Mutating a nanobody against the copper chaperone PCu(A)C

An aspartate stands out on one strand of this site on the bacterial copper chaperone PCu(A)C, a negative charge among threonines, alanines and valines. The binder is a nanobody of 115 residues. All structures and binding effects described here are inferred by computation, and none has been observed in an experiment.

Target sequence: MISSRALSAAFLTLAVLISPAVGHDFQAGSITINHPWSRATPPVAPVAGGYLTLTNDGGMADRLVSISSPLSERAEIHESTVIDGVASMRPVQNGIEIGAGKTVELQPGGIHIMFLKPSRPLKEGERFAATLVFEQAGTIDVEFAVQNMGARPEFANEHDGHGEAVQ

Starting nanobody: QVQLVESGGGLVQAGGSLRLSCAASGFTVSEVSPAWYRQAPGKEREWVAAIIRLNGETKYADSVKGRFTISRDNAKNTVYLQMNSLKPEDTAVYYCYVNLYRQYWGQGTQVTVSA

Folding the sequences together gives this model.
């Protein structure tokens, strides 16, 4: 009796304790990649977004020059702007420069990654891998955490402390 | 212990070819995304080519596309850089690179391209 109730309670408790995916920080040399994330997509989507923050703590400028993922055959960097009340989007062709001591944020409505024709829909709580290539800092695999369709993950400023530090 | 040992550098005339090798030990090259970087005298290190572990794709810097080919031989645990149509601006020390659980750089091999 007690073992049966304990097993049932443990089973239900385990299901309730399963937490959604949490984004991570990644490091390549002097470059910190904070909280790569994406949004869940409809069942058929022409693109999936990629967002993250790049901080260069080095003494020299660096550049994100390539992004690859099994999620899609082609990833591009785009910039969204609003000029005279008209929204526009254009590709960024030479990668993303990250000046010495600078931070560049990739976010909805700004500079962002587009994974073209993703091979599957993205579901909240999933993760997908990508490889980032930097001109100087090296090459690194990262994981994007998929959030719900209308949200972005809360990621640390230094004061919130909710993210897991990655070293 | 992880080791990367580059070889195959040397002096070559412009228009010539060289094949660089990076012999790896302490891990299997199929488990990583190996890359080549280079550093010319007085310049910062720059990326040249990579094989992407996640999907097998090869990627190249614009300055070498169509001239250089990165490849690997899993049986020999070795990564290659075939360099064709070499130019004087390809003169540099070439480094093999992997990121396993940290970054590893080889000692480098000198490539010198004369006019």

Positions are counted straight along each chain, without an antibody numbering scheme. The aspartate is target D141. Every mutation is made in the nanobody, and each trial is compared with the parent sequence, meaning the best design up to that point.

Trial 1. If Y to Q at position 97 is introduced, the predicted verdict for binding is severe impairment. In CDR3, Y97 lies against target G138 and T139 and hydrogen-bonds to the T139 backbone. With glutamine, no reliable docking arrangement emerges, perhaps because a flexible chain replaces the ring's flat contact poorly. Y97 stays for now.

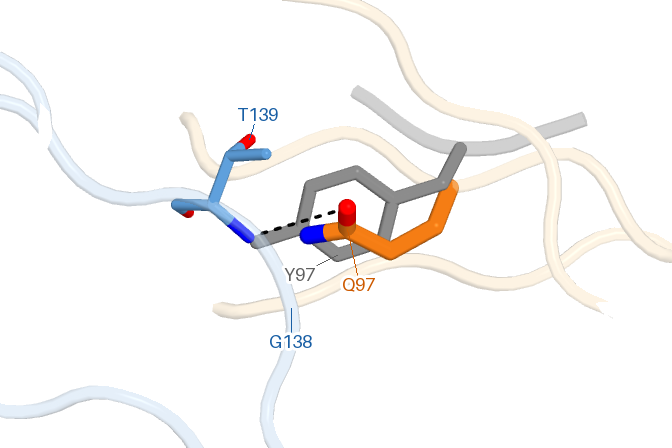
Y to Q at position 97 beside target G138 and T139, with the old side chain gray, the new one orange and target residues blue. These views use one predicted model apiece and draw its polar contacts as dashes; only those that persist from model to model count as bonds in the text.

Trial 2. Combining S to R at position 33 with L to Y at position 54 seems to diminish predicted affinity sharply. S33 in CDR1 only grazes target T131 and D141, while L54 in CDR2 rests on target P70, A129, A130 and D141. The variant cannot be placed with confidence and is dropped. Either larger side chain could be crowding the interface.

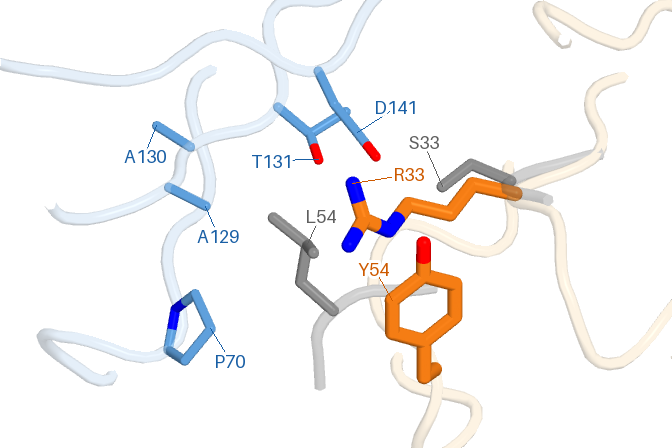
S to R at position 33 and L to Y at position 54, overlaid on the parent's pose near target P70, A129, T131 and D141.

Trial 3. L to I at position 54, together with Y to S at position 97, appears highly detrimental to modelled binding. No dependable complex forms, and the parent sequence stands. Isoleucine changes the shape presented to target P70 and its neighboring alanines, while serine removes the ring from target G138 and T139. Their effects cannot be separated.

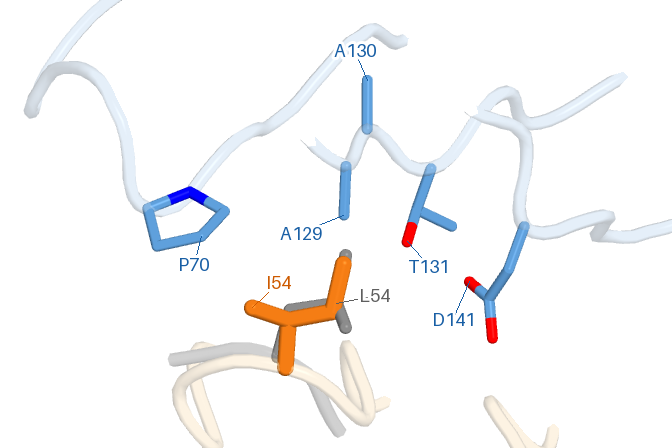
L to I at position 54, near target P70, A129 and A130.

Trial 4. If L to S at position 54 is introduced alone, the computed verdict is severe impairment. The binding geometry becomes uncertain, so leucine is kept. Target P70, A129 and A130 offer a largely nonpolar patch, which a small polar side chain probably cannot cover.

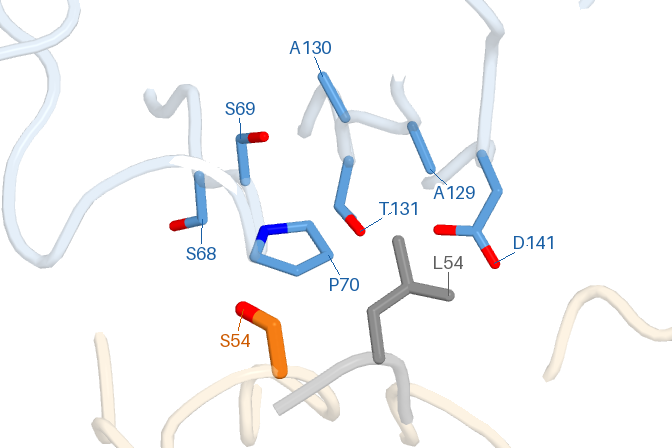
L to S at position 54, near target P70, A129, A130 and D141.

Trial 5. Pairing I to F at position 52 with N to S at position 55 seems to lower expected affinity greatly. In CDR2, I52 sits against target S68 and T131, and N55 merely brushes target S69 and P70. The variant finds no trustworthy pose and is discarded. A ring may be too bulky at 52, though that mutation is not tested alone.

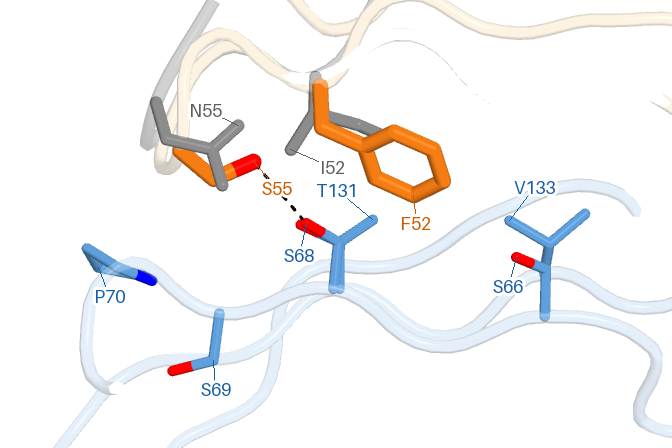
I to F at position 52 and N to S at position 55, near target S68, S69, P70 and T131.

Trial 6. L to F at position 54, together with Y to N at position 97, appears beneficial to predicted binding. F54 still covers target P70, A129 and A130, trading contact with D141 for S69. N97 gives up the ring's packing but hydrogen-bonds to both the backbone and side chain of target T139. Elsewhere, the nanobody's S33 backbone bonds to T139 and its N99 meets target I140, while its Q103 loses a bond to target A137. Neither mutation can take sole credit, and both enter the parent sequence.

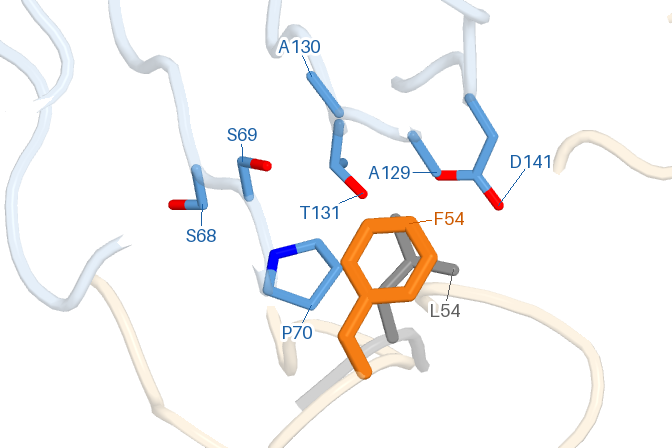
L to F at position 54, near target S69, P70, A129 and A130.

Trial 7. If F to D at position 54 and N to F at position 99 are introduced, the predicted verdict is major impairment. With no credible complex, both are rejected. Aspartate would bring a charge onto the nonpolar patch, near the like charge of target D141. Phenylalanine adds bulk where N99 meets target I140, and either change could be responsible.

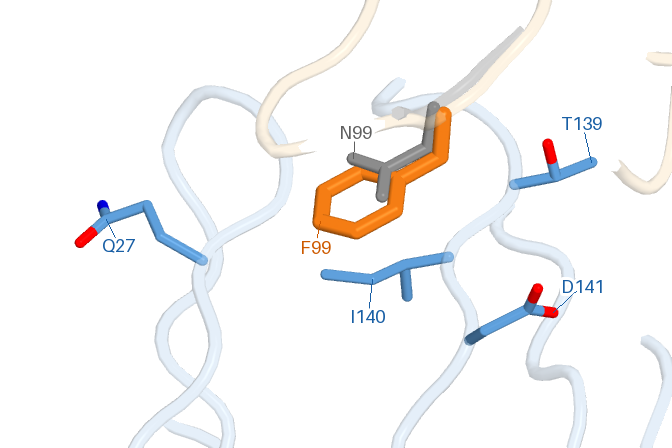
N to F at position 99, overlaid on the parent's pose near target T139, I140 and D141.

Trial 8. S to Q at position 33 seems to diminish computed affinity steeply. S33 bonds to target T139 through its backbone, which glutamine could also do in principle, yet the variant does not dock convincingly. Together with the arginine in trial 2, this suggests there is little room for a long side chain. Serine remains.

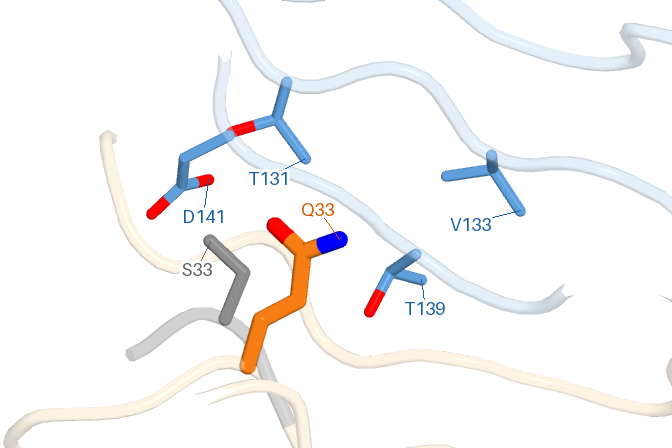
S to Q at position 33, near target T131, T139 and D141.

Trial 9. Y to R at position 101 appears beneficial to modelled binding. Neither residue at this CDR3 position keeps a steady contact with the target, so the contacts do not explain the gain. R101 joins the parent sequence.

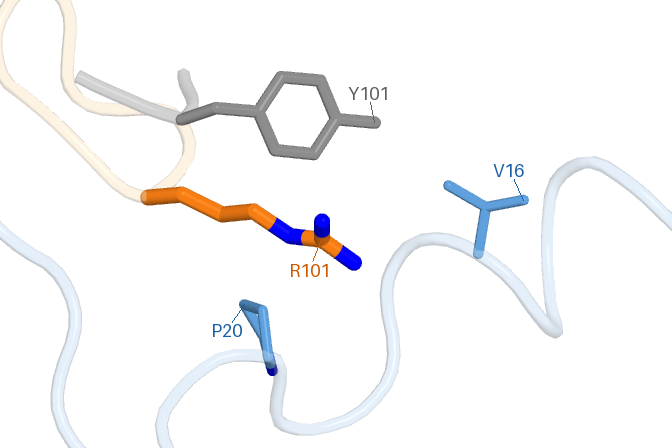
Y to R at position 101, shown with target V16 and P20.

Trial 10. If V to Q at position 98 is introduced, the expected verdict is severe impairment. Neither side chain engages the target steadily, but the whole pose shifts. Framework Y37 loses its hydrogen bonds to the backbone of target F134 and G138, and the S33 backbone switches from target T139 to D141. Valine is retained, and may support the nanobody's own structure at the base of CDR3.

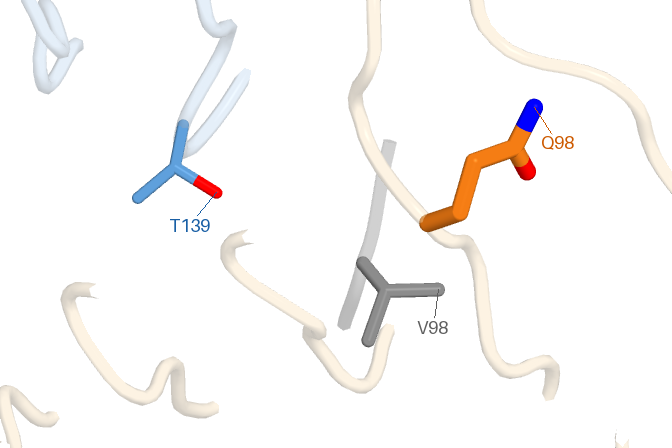
V to Q at position 98, shown with target T139.

Trial 11. F to L at position 54, combined with N to E at position 97, seems to reduce predicted affinity markedly. Leucine covers the same target P70, A129 and A130 as phenylalanine. E97 keeps the bonds to target T139 and adds contact with G138. However, S33 loses a hydrogen bond to target T131, and the backbone of framework W47 loses one to target E135. The pair is set aside.

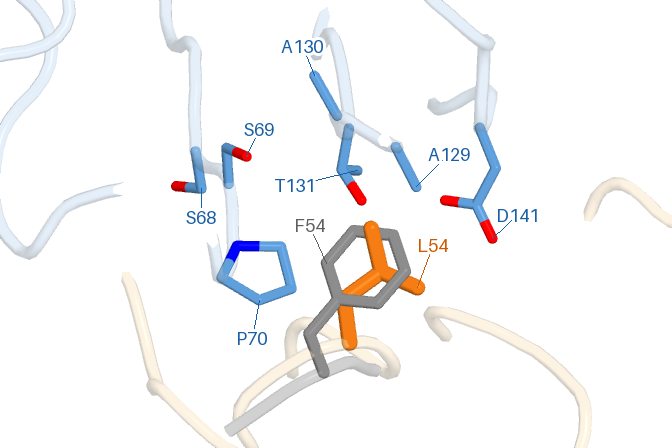
F to L at position 54, near target P70, A129 and A130.

Trial 12. N to E at position 97 on its own appears strongly detrimental to computed binding, so glutamate is enough to account for the previous result. E97 again bonds to target T139 and touches G138, and the W47 bond to target E135 again disappears. Nanobody Q103 also moves its hydrogen bond from the backbone of target T139 to that of A137. The longer side chain may satisfy its own partners while displacing its neighbors. N97 stays.

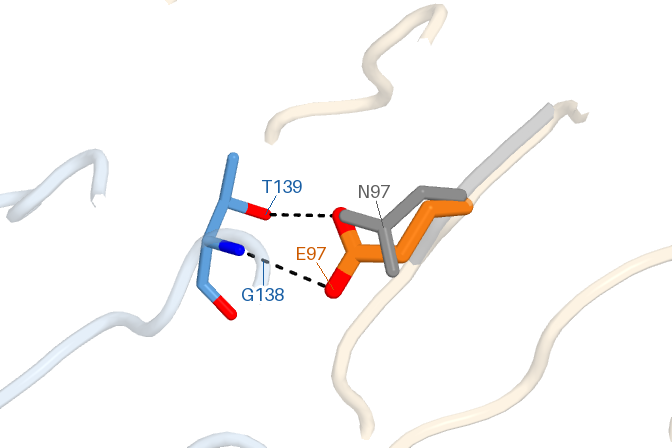
N to E at position 97, beside target G138 and T139.

Trial 13. If S to T at position 33 and F to L at position 54 are introduced, the predicted verdict is improvement. T33 exchanges serine's hydrogen bonds to target T131, D141 and T139 for packing against T139, plausibly helped by its extra methyl group. L54 covers the nonpolar patch and reaches target D141 again. Nanobody W47 gains contact with target S66, and N99 picks up a bond to the T139 backbone as N97 loses one. Both mutations are carried forward, with their separate contributions unknown.

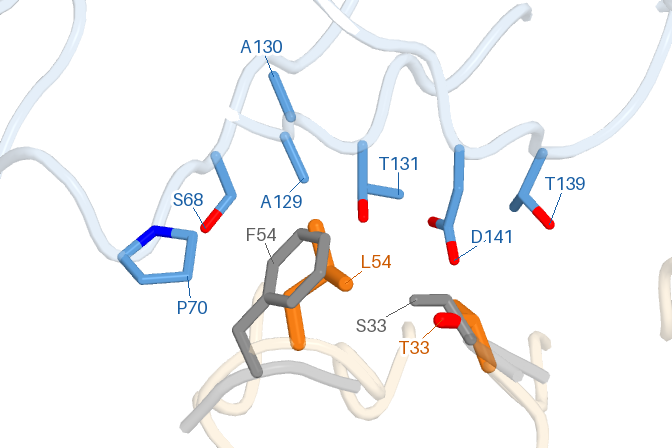
S to T at position 33 and F to L at position 54, near target P70, A129, T139 and D141.

Trial 14. K to H at position 59, with N to Q at position 97, seems to weaken modelled affinity greatly. Both parent residues touch the target only lightly by now. H59 in CDR2 adds a hydrogen bond to target S66, and Q97 bonds to target T139 and contacts G138. Yet W47 loses its contact with S66 and its bond to target E135. The resemblance to trial 12 hints that length at 97 is the problem, although H59 may contribute. Neither is kept.

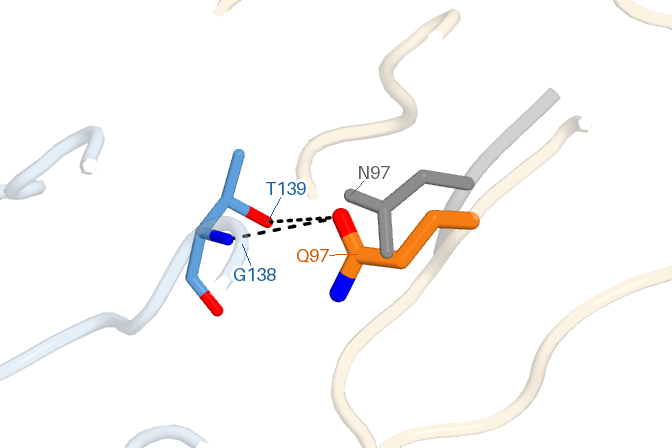
N to Q at position 97, beside target G138 and T139.

Trial 15. R to Y at position 53 appears detrimental to predicted binding, though less so than the earlier setbacks. R53 in CDR2 forms a salt bridge with target D141, whereas neutral tyrosine hardly reaches it. The lost charge pairing is the likely cause, and arginine stays.

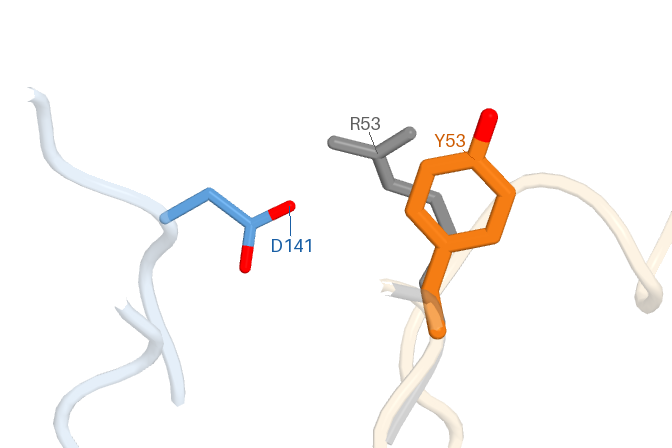
R to Y at position 53, beside target D141.

Trial 16. If E to V at position 57 is introduced, the computed verdict is essentially no change. E57 in CDR2 hydrogen-bonds to target S68, and valine only skims that residue. The bond seems to be worth little, perhaps because water can replace it. The parent sequence is unchanged.

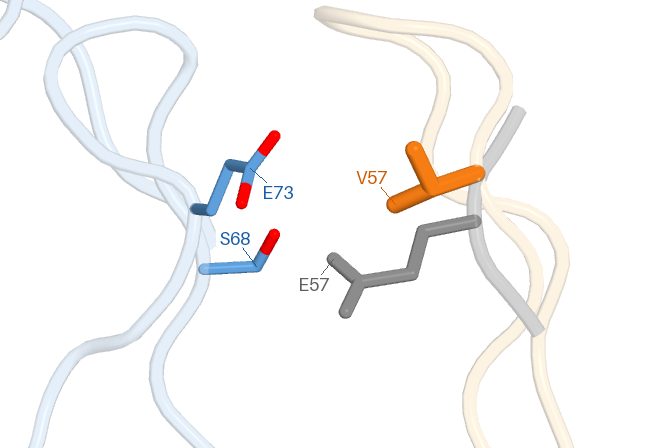
E to V at position 57, near target S68 and E73.

Trial 17. L to A at position 54, together with Q to K at position 103, seems to diminish expected affinity drastically. No reliable complex emerges, and both are rejected. Alanine would leave much of the patch at target P70 uncovered. Lysine replaces a CDR3 glutamine that lies along target A137 and G138 and bonds to the T139 backbone. Either loss could matter.

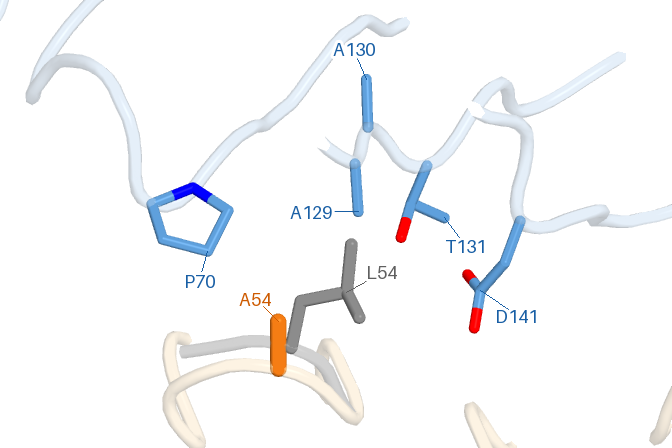
L to A at position 54, overlaid on the parent's pose near target P70, A129, A130 and D141.

The best design comes from trial 13. It carries S to T at position 33, Y to N at position 97 and Y to R at position 101, with position 54 back to leucine. It is predicted to bind far better than the starting nanobody, with a confidently modelled interface.

Final nanobody: QVQLVESGGGLVQAGGSLRLSCAASGFTVSEVTPAWYRQAPGKEREWVAAIIRLNGETKYADSVKGRFTISRDNAKNTVYLQMNSLKPEDTAVYYCNVNLRRQYWGQGTQVTVSA

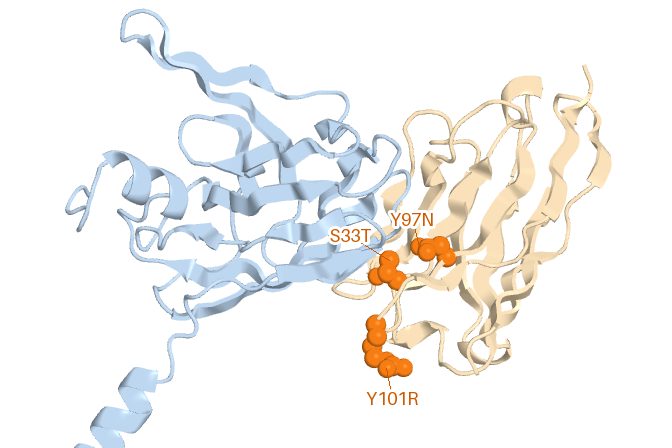
The final complex, with the target pale blue, the nanobody pale orange and side chains that differ from the start as orange spheres.

For this target, the predictions favor a nonpolar leucine or phenylalanine at nanobody position 54 over target P70, A129 and A130, and arginine at 53 to pair with target D141. Beside target T139, they favor a small serine or threonine at 33 and a short asparagine at 97. The nanobody's I52 against target S68 and T131, and its N99 and Q103 on the T139 backbone, are best left alone, although each is changed only alongside another mutation. Framework Y37, R45 and W47 are never mutated but hold the target stretch from V133 to G138. Away from the contacts, V98 and R101 are preferred.

The predictions argue against long side chains at 33, glutamine or glutamate at 97, glutamine at 98, and small or polar residues at 54. They also caution against judging a mutation by its own hydrogen bonds, since new ones can come at the expense of contacts elsewhere in the interface.